Designing an antibody Fv against a bacterial GIY-YIG domain-containing protein

A lysine on a β-strand stood out in this site on a bacterial GIY-YIG domain-containing protein. Both chains of the starting antibody converged on it, offering an aromatic ring, a negative charge and backbone hydrogen bonds.

Target sequence: MNYIYILFSNKDKRTYVGSTTDLNRRLSEHQTGKVKATKYRRPLILIYYEKYVSLKEARKREKYLKSSAGRKFIKKNNIVKYNGE

Starting design: VH: EVQLVESGGGLVQPGGSLRLSCAASGFTFSDYYMNWVRQAPGKGLEWVGEIYLSENSYTTHYAESVKGRFTISRDDSKNSLYLQMNSLKTEDTAVYYCARGTDYLLGKDDPEIGLAPWGQGTTVTVSS VL: DIVMTQTPLSLSVTPGQPASISCKSSQSLNLFNGHILLNWVLQKPGQSPQRLIYEASNRASGVPDRFSGSGSGTDFTLKISRVEAEDVGVYYCMQFLGLPTFGQGTKLEIK

Predicted starting complex, target first:
Amino acid sequence: MNYIYILFSNKDKRTYVGSTTDLNRRLSEHQTGKVKATKYRRPLILIYYEKYVSLKEARKREKYLKSSAGRKFIKKNNIVKYNGE
Amino acid sequence: EVQLVESGGGLVQPGGSLRLSCAASGFTFSDYYMNWVRQAPGKGLEWVGEIYLSENSYTTHYAESVKGRFTISRDDSKNSLYLQMNSLKTEDTAVYYCARGTDYLLGKDDPEIGLAPWGQGTTVTVSS
Amino acid sequence: DIVMTQTPLSLSVTPGQPASISCKSSQSLNLFNGHILLNWVLQKPGQSPQRLIYEASNRASGVPDRFSGSGSGTDFTLKISRVEAEDVGVYYCMQFLGLPTFGQGTKLEIK
């Protein structure tokens, strides 16, 4: 199983898109500061995920979600529920 | 009211084909994953497969028992889900349910995840 | 595939008495931010399945409060505090972490 996931950073109010074959292990690595790209962006919240049996389809979807089109999709579908204070 | 209505069940010979339909109403069909689940006579529930959204290129996944023989499709303009069943076997005899899936919506305002609602089911009998 | 194992497979209960059903998964169903990808489904005689409990412990809309779910990780329990005649049917646990799979079902009957 290939998981595509979106994390929300409470520190910088931005998203992170990633992929993994073991969702729980990877989320734990993000939370404990073992992922260089997100270490200084903690705390992180899982807000969305998709499951793909095919690695090819998962890689295609990850690339899309990291693109400007994917950011528009995330915003349009209210995947990030962000309350301004 | 959210409703799902399956149709197209019947009697089929082994090796034959059958197409099931599921008509959806009362919700925005194109926003939800859809699932097929079956139940052989006197047996438990078995997940058959799922189909994602147009945004996911309508990606499908299948249980190993039906992979390569069954194809799930949807027509969002008709609020309809389909199950094309080919190379049918006697072990495919079951009641087939469609169900709406929400297991991916962890950050949405509607937090009740899982398969709900379910249709009434349609019966497929594969026998000579 | 994630294997779901229910015990008992059959349960016969005197009306007004409690009932308890166990479900075990072959791997943890917890996500580290608090979600538990385990549901309970009820199929009453002659009816379609219906969602009973979502995320291990939350009652679906319209489910009576005599139903409660508990557990985490690999061990889950469904309890009925006082069984009524309308509670007869087959109870399934199911998971969403991998491709969905169901337990074998537990048939609840009235003595």
């Amino acid at each position: 199983m290939n998981y595509i996931y979106i994390l929300f950073s409470n520190k910088d109010k931005r998203t992170y898109v990633g992929s993994t074959t073991d969702l729980n292990r990877r989320l734990s690595e993000h939370q404990t500061g073992k992922v260089k790209a997100t270490k200084y962006r903690r705390p992180l919240i899982l807000i969305y995920y998709e499951k793909y049996v095919s690695l090819k389809e998962a890689r295609k979807r990850e690339k899309y979600l990291k693109s400007s089109a994917g950011r528009k999709f995330i915003k349009k579908n209210n995947i990030v529920k962000y309350n301004g204070e | 009211e959210v409703q799902l209505v399956e149709s197209g069940g019947g009697l089929v010979q082994p090796g034959g084909s059958l197409r099931l339909s599921c008509a959806a109403s009362g919700f925005t069909f194109s926003d939800y994953y859809m699932n097929w689940v079956r139940q052989a006579p006197g047996k438990g529930l078995e997940w058959v497969g799922e189909i994602y959204l147009s945004e996911n290129s309508y990606t499908t996944h299948y249980a190993e028992s039906v992979k390569g023989r069954f194809t799930i499709s949807r027509d969002d303009s008709k609020n309809s889900l389909y199950l094309q069943m080919n190379s049918l076997k006697t072990e495919d005899t079951a009641v087939y349910y469609c169900a709406r899936g929400t297991d991916y919506l962890l950050g949405k305002d509607d937090p009740e995840i899982g398969l709900a609602p379910w249709g009434q089911g349609t019966t497929v009998t594969v026998s000579s | 595939d994630i294997v779901m194992t229910q015990t008992p497979l059959s349960l016969s209960v005197t009306p007004g008495q409690p009932a308890s059903i166990s479900c075990k998964s072959s791997q943890s169903l917890n996500l580290f931010n608090g979600h538990i990808l385990l549901n309970w489904v009820l199929q009453k005689p002659g009816q379609s399945p219906q969602r009973l409990i979502y995320e291990a412990s939350n009652r679906a809309s319209g489910v009576p409060d005599r139903f409660s779910g508990s557990g985490s990780g690999t061990d889950f329990t469904l309890k009925i505090s006082r069984v009524e005649a309308e509670d007869v049917g087959v109870y399934y646990c199911m998971q969403f972490l991998g491709l969905p799979t169901f337990g074998q079902g537990t048939k609840l009957e009235i003595k």

That lysine was target K51. Antibody residues are marked HC (heavy chain) or LC (light chain) and numbered sequentially along each chain. The structures and effects below are a model's predictions, plausible but untested by experiment.

Design 1. The substitution LC L31→F enlarged a CDR-L1 leucine that rested against target L23. Predicted affinity was essentially unchanged from the start. The ring reached target L46 and Y49 as well as L23, and further contacts appeared elsewhere, so touching more of the target did not in itself bring a gain. The leucine was kept.

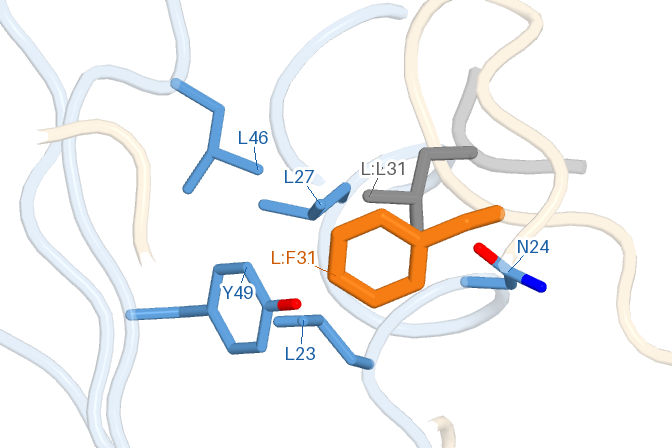
LC L31→F near target L23, L46 and Y49, with the old side chain in gray, the new one in orange and target residues in blue. Each close-up shows one of several predicted models, with close polar atoms joined by dashes; some don't hold up in repeat predictions, and the text doesn't count them.

Design 2. HC D109→L replaced a CDR-H3 aspartate that only grazed target K81. This design underperformed the starting one in silico and was dropped. It could not be placed reliably on the target. Perhaps the carboxylate supported the loop's shape or complemented the nearby lysine in a way that a nonpolar side chain could not.

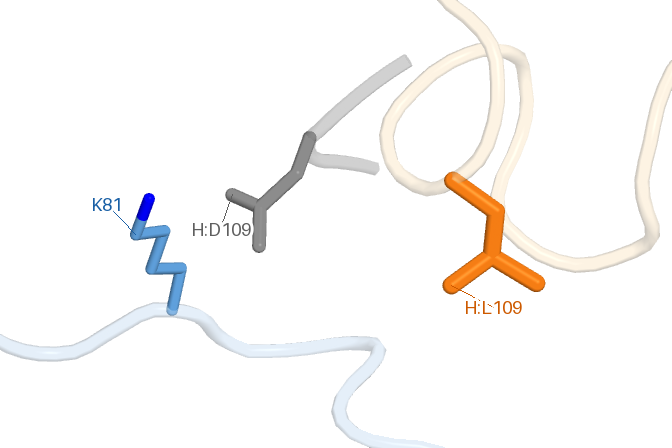
HC D109→L beside target K81, with the variant laid onto the earlier design's pose.

Design 3. LC H35→Y / LC G98→A changed a CDR-L1 histidine with no lasting target contact and a CDR-L3 glycine whose backbone hydrogen-bonded to target K51. The pair was computed to be favorable, giving the best design so far. The tyrosine brushed target L46, and the alanine kept the bond to K51. Alanine restricts a backbone more than glycine does and may have steadied the loop, but neither substitution was tested alone.

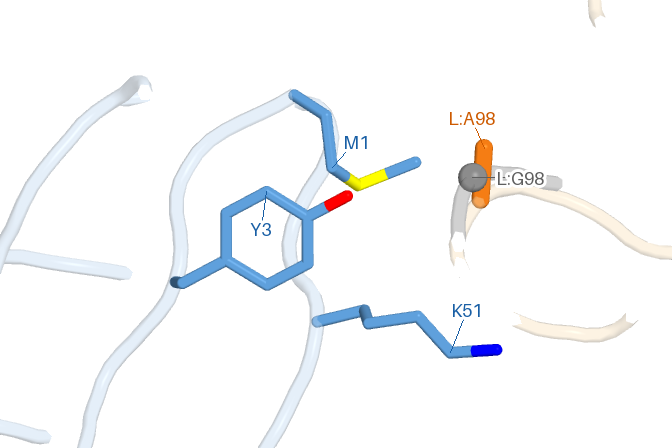
LC G98→A with target M1, Y3 and K51.

Design 4. Next came HC N56→I / HC L105→V / HC L106→E. The CDR-H2 asparagine had hydrogen-bonded to target E50 and Y52, while in CDR-H3 both leucines lay against target Y48, and HC L105 also met target Y49. Predicted affinity fell sharply, and the design was discarded. No dependable binding arrangement emerged. Isoleucine cannot make side-chain hydrogen bonds, and glutamate put a charge where a leucine had met an aromatic ring, so either could have contributed, as could the shorter valine.

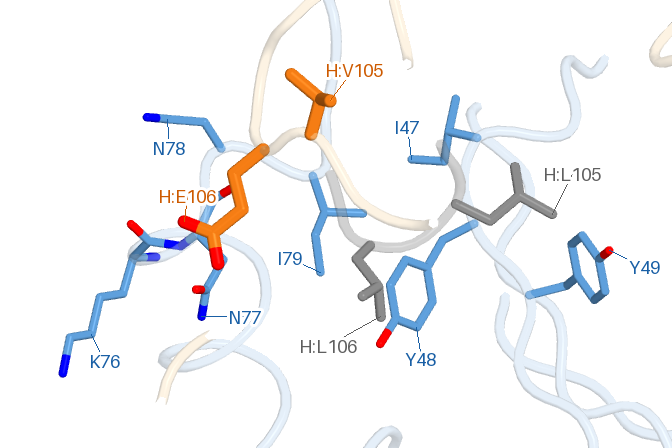
HC L105→V / HC L106→E near target I47, Y48 and Y49, with the variant laid onto the earlier design's pose.

Design 5. HC E55→D shortened a CDR-H2 glutamate that touched target F73 and hydrogen-bonded through its backbone to target R61. The result was predicted to bind better than design 3 and became the best design so far. Aspartate made the same contacts, which therefore did not explain the gain. One possibility is that the shorter, less flexible side chain held its charge more steadily near the arginine.

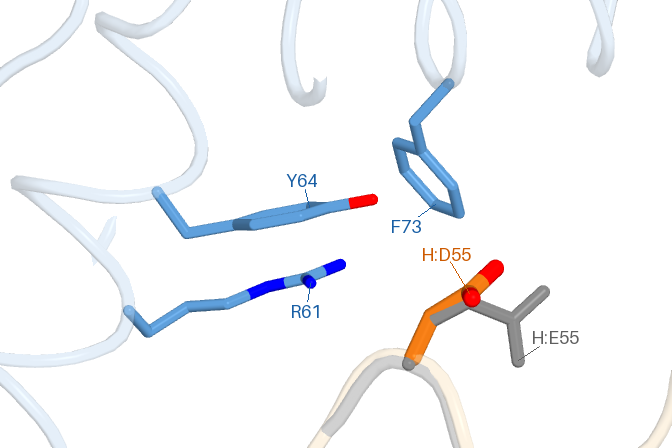
HC E55→D with target R61, Y64 and F73.

Design 6. HC G107→W / LC L31→Y placed aromatic rings at a CDR-H3 glycine, by then without a stable target contact, and at the leucine touching target L23. The combination was computed to be strongly unfavorable, leaving design 5 in place. The antibody's position on the target became uncertain. Since phenylalanine had been tolerated at LC 31, suspicion fell more on the bulky tryptophan, although the tyrosine hydroxyl might also have suited the nonpolar patch poorly.

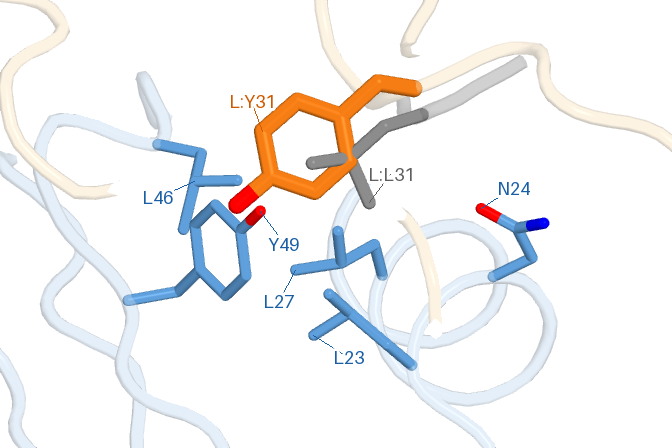
LC L31→Y among target L23, N24, L27, L46 and Y49.

Design 7. HC N56→Y / HC S57→D / LC N30→D altered residues that all made hydrogen bonds: HC N56 to target E50 and Y52, HC S57 to target K60, and the LC N30 backbone to target N24. Predicted affinity decreased relative to design 5, which was retained. The tyrosine bonded to target Y48 and lay against E50, R61 and F73, while HC D57 formed a salt bridge with target K60. LC D30 kept its backbone bond to target N24, but LC F32 lost its own. The new contacts apparently did not repay the loss of the original hydrogen bonds.

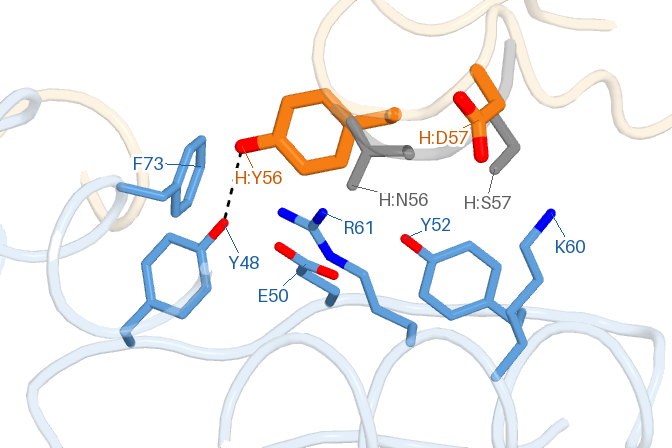
HC N56→Y / HC S57→D with target Y48, E50, Y52, K60, R61 and F73.

Design 8. HC N56→Q lengthened the amide side chain that bonded to target E50 and Y52. In silico, this performed about as well as design 5, and asparagine stayed. Glutamine bonded to target E50 and leaned against it, but gave up the bond to Y52. The added packing may have offset that loss.

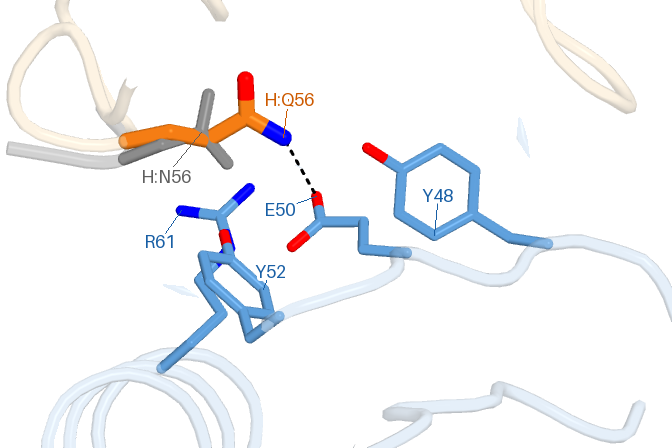
HC N56→Q with target Y48, E50, Y52 and R61.

Design 9. In HC Y52→F / LC L97→F, the original CDR-H2 tyrosine had lain against target K51 and Y52 and hydrogen-bonded to the K51 backbone. The CDR-L3 leucine had bonded through its own backbone to target Y3. The variant was predicted to bind worse than design 5 and was set aside. HC F52 preserved the packing but lacked the hydrogen bond, while LC F97 kept its bond and added contact with target N24. The missing hydroxyl was a plausible cause, though it was not isolated.

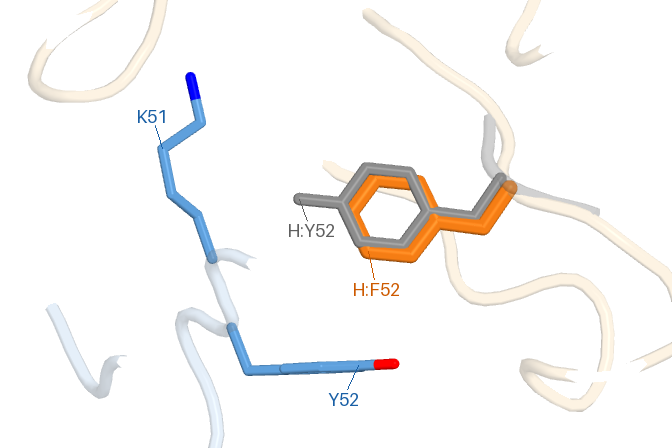
HC Y52→F with target K51 and Y52.

Design 10. HC G107→A / LC L37→Y enlarged the glycine with no settled target contact and a CDR-L1 leucine that skimmed target Y49. Predicted affinity fell, so design 5 remained the best design so far. The alanine found no partner, the tyrosine pressed against target Y49, and the backbone bond of LC L97 moved from target Y3 to Y49. The ring may have displaced its neighbors, or CDR-H3 may have needed glycine's flexibility, which would also fit design 6.

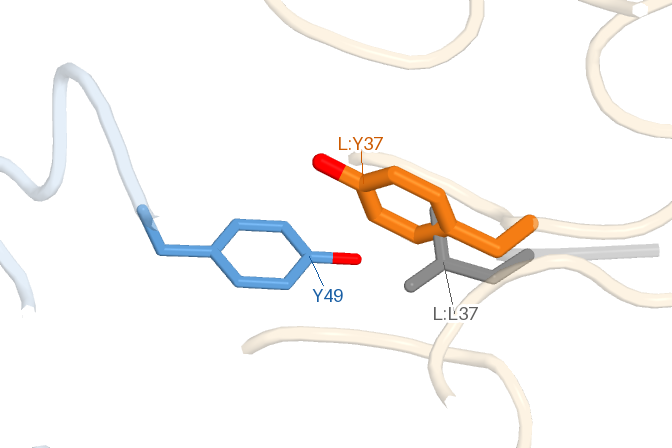
LC L37→Y beside target Y49.

Design 11. HC Y104→S / HC K108→R / LC N33→Q changed loosely engaged residues. The tyrosine had lightly touched target Y48 and Y49, the lysine had grazed target N77, and the asparagine had no persistent contact in design 5. Predicted affinity rose, and all three substitutions were carried forward. The glutamine lay along target I45 and L46 and hydrogen-bonded to the L46 backbone, and HC L105 also gained contact with target L46. The serine had no steady partner, and the arginine just reached target N78 and K81. Glutamine's longer reach to the strand was an attractive explanation, but the gain belonged to the set.

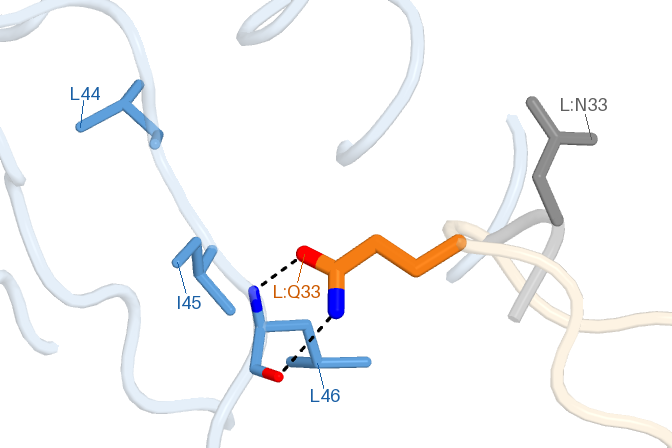
LC N33→Q with target L44, I45 and L46.

Design 12. HC L106→P / LC L97→D replaced one leucine resting on target Y48 and another whose backbone bonded to target Y3. This design badly underperformed design 11 in silico and was not kept. Its placement was too uncertain to read contacts from. Proline removes a backbone NH and could have distorted CDR-H3, while aspartate may have brought a poorly compensated charge into the interface.

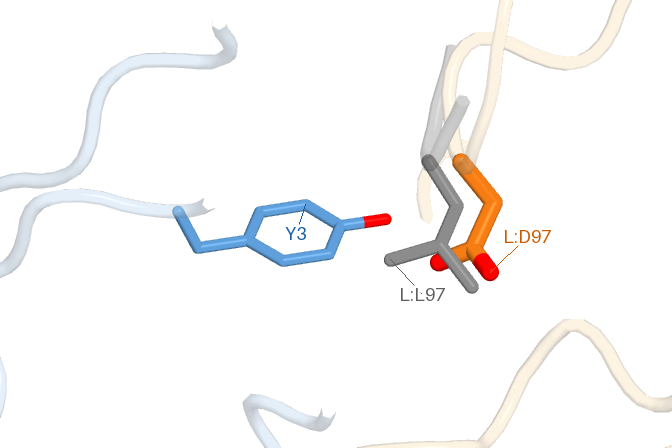
LC L97→D beside target Y3, with the variant laid onto the earlier design's pose.

Design 13. HC Y52→F / HC D55→E changed the tyrosine that met target K51 and Y52 and the aspartate that met target R61 and F73. A large decrease in predicted affinity followed, and design 11 stood. Phenylalanine again lost the hydrogen bond to the target K51 backbone, glutamate kept the aspartate's contacts, and HC D103 gained a salt bridge with target K51. Read alongside designs 5 and 9, this suggested that both the longer acid and the missing hydroxyl carried a cost.

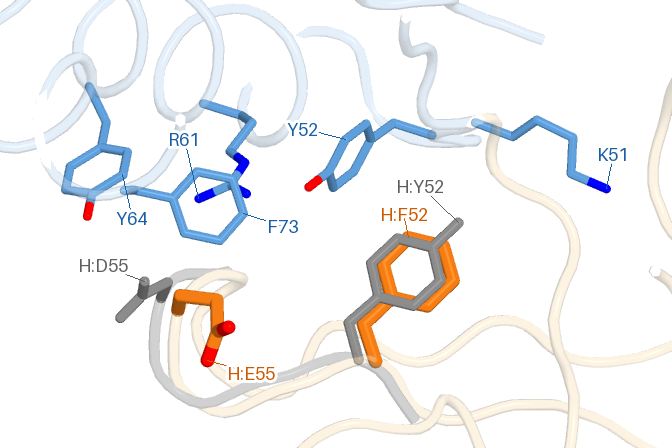
HC Y52→F / HC D55→E with target K51, Y52, R61, Y64 and F73.

Design 14. HC D110→N / LC L97→M neutralized a CDR-H3 aspartate with no regular target contact and replaced the leucine whose backbone bonded to target Y3. The pair outperformed design 11 in silico, making this the best design so far. The asparagine still had no partner, and the methionine kept the backbone bond. Elsewhere, HC D55 gained a salt bridge with target R61, and HC L106 lost contact with target Y48. The benefit may have come indirectly, through a shift in how the antibody sat, and could not be assigned to either substitution.

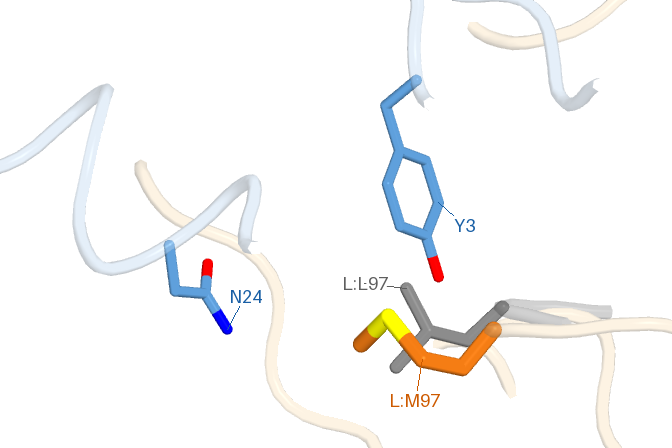
LC L97→M with target Y3 and N24.

Design 15. HC T59→K put a long, positive side chain in place of a CDR-H2 threonine lying against target Y52. The substitution was computed to be unfavorable against design 14 and was dropped. Lysine still touched target Y52 and formed a salt bridge with target E57, but HC Y52 lost its packing against target K51. Exposed salt bridges often yield little, and this one probably did not make up for disturbing the center of the site.

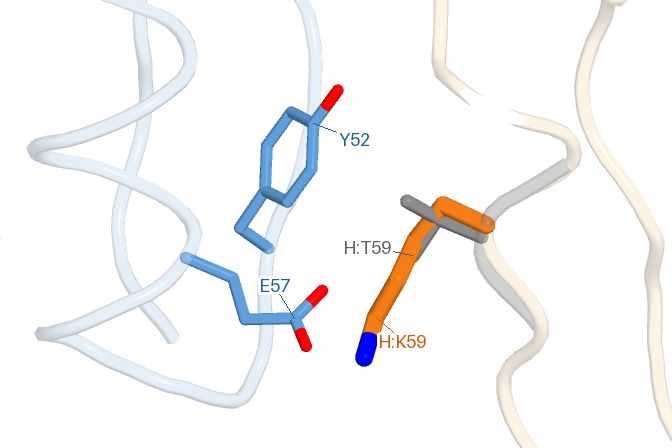
HC T59→K with target Y52 and E57.

Design 16. HC R108→K restored the starting residue where arginine had come to rest on target N77 and hydrogen-bond to it. Predicted affinity held about level, and design 14 was retained. Lysine made only glancing contact with target Y82, and the salt bridge from HC D55 to target R61 disappeared. Neither lost interaction therefore seemed essential, a reason not to credit that salt bridge for the gain in design 14.

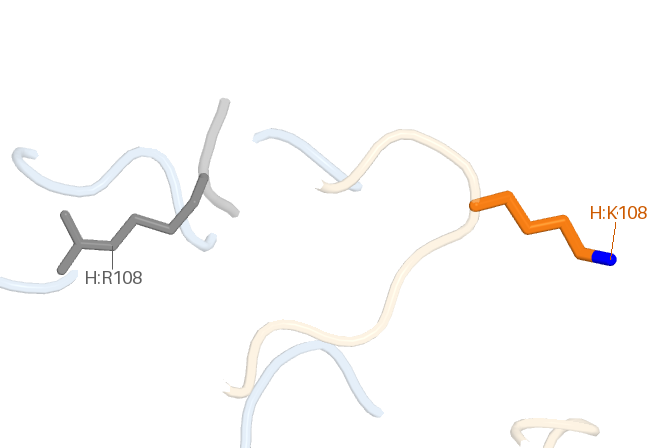
HC R108→K, with the old binder laid onto the new pose and no target residue close enough to be drawn.

Design 17. HC D55→E / LC Q33→N lengthened one side chain and shortened another. The aspartate had engaged target R61, Y64 and F73, and the glutamine had lain along target I45 and L46, bonding to the L46 backbone. The variant was predicted to bind far worse than design 14 and was rejected. Glutamate kept the backbone bond to target R61 and the contact with F73, but lost the salt bridge and Y64. Asparagine made no lasting contact. With the functional groups unchanged, side-chain length was the likely cause.

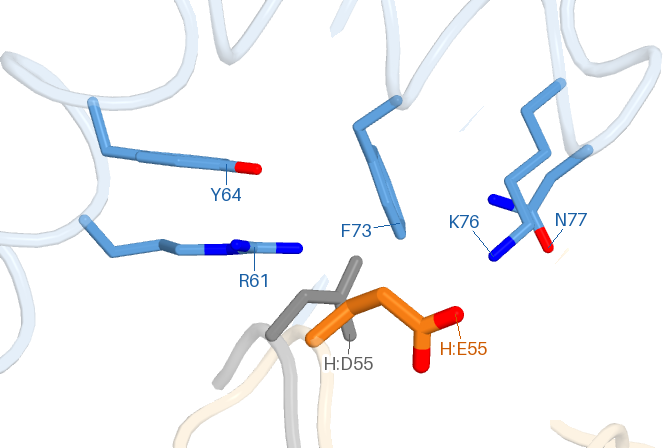
HC D55→E with target R61, Y64, F73, K76 and N77.

The best design overall was design 14, which carried HC E55→D / HC Y104→S / HC K108→R / HC D110→N and LC N33→Q / LC H35→Y / LC L97→M / LC G98→A. It was predicted to bind far better than the start, and its interface was modelled with moderate confidence.

Final design: VH: EVQLVESGGGLVQPGGSLRLSCAASGFTFSDYYMNWVRQAPGKGLEWVGEIYLSDNSYTTHYAESVKGRFTISRDDSKNSLYLQMNSLKTEDTAVYYCARGTDSLLGRDNPEIGLAPWGQGTTVTVSS VL: DIVMTQTPLSLSVTPGQPASISCKSSQSLNLFQGYILLNWVLQKPGQSPQRLIYEASNRASGVPDRFSGSGSGTDFTLKISRVEAEDVGVYYCMQFMALPTFGQGTKLEIK

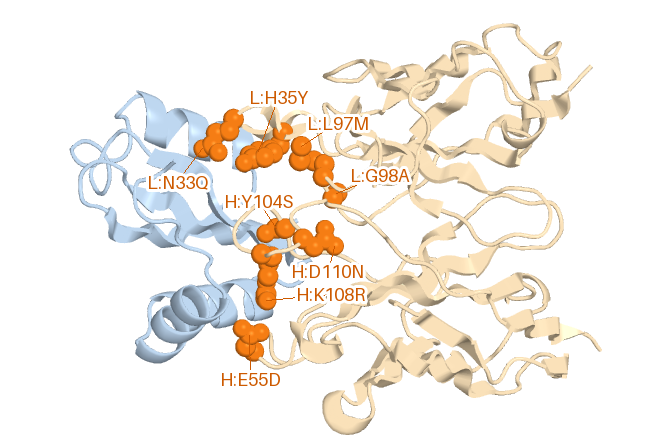
The whole final complex, with the target in pale blue, the binder in pale orange and side chains that differ from the start as orange spheres.

The predictions favored a binder that hydrogen-bonded to the backbone of the target's strands. In the final model, LC Q33 bonded to target L46, HC L106 to target I47, HC S104 to target Y49, HC Y52 to target K51 and the framework residue HC H61 to target V53. The CDR-L3 backbone held target K51 and Y3, while nonpolar LC L31, F32 and L99 covered the patches around target L23, L27 and V53.

The clearest predicted preference was for the shorter acid, aspartate, at HC 55, beside target R61 and F73. Single substitutions also favored threonine over lysine at HC 59, and allowed either amide at HC 56, either arginine or lysine at HC 108, and leucine or phenylalanine at LC 31. Support for tyrosine at HC 52, glutamine at LC 33, methionine at LC 97 and alanine at LC 98 came only from combined substitutions.

The predictions argued against leucine at HC 109, and against combinations that replaced HC G107, put proline or glutamate at HC 106, removed the amide at HC 56 or placed aspartate at LC 97. They also disfavored designs that gained a salt bridge while giving up established hydrogen bonds or packing around target E50, K51 and Y52.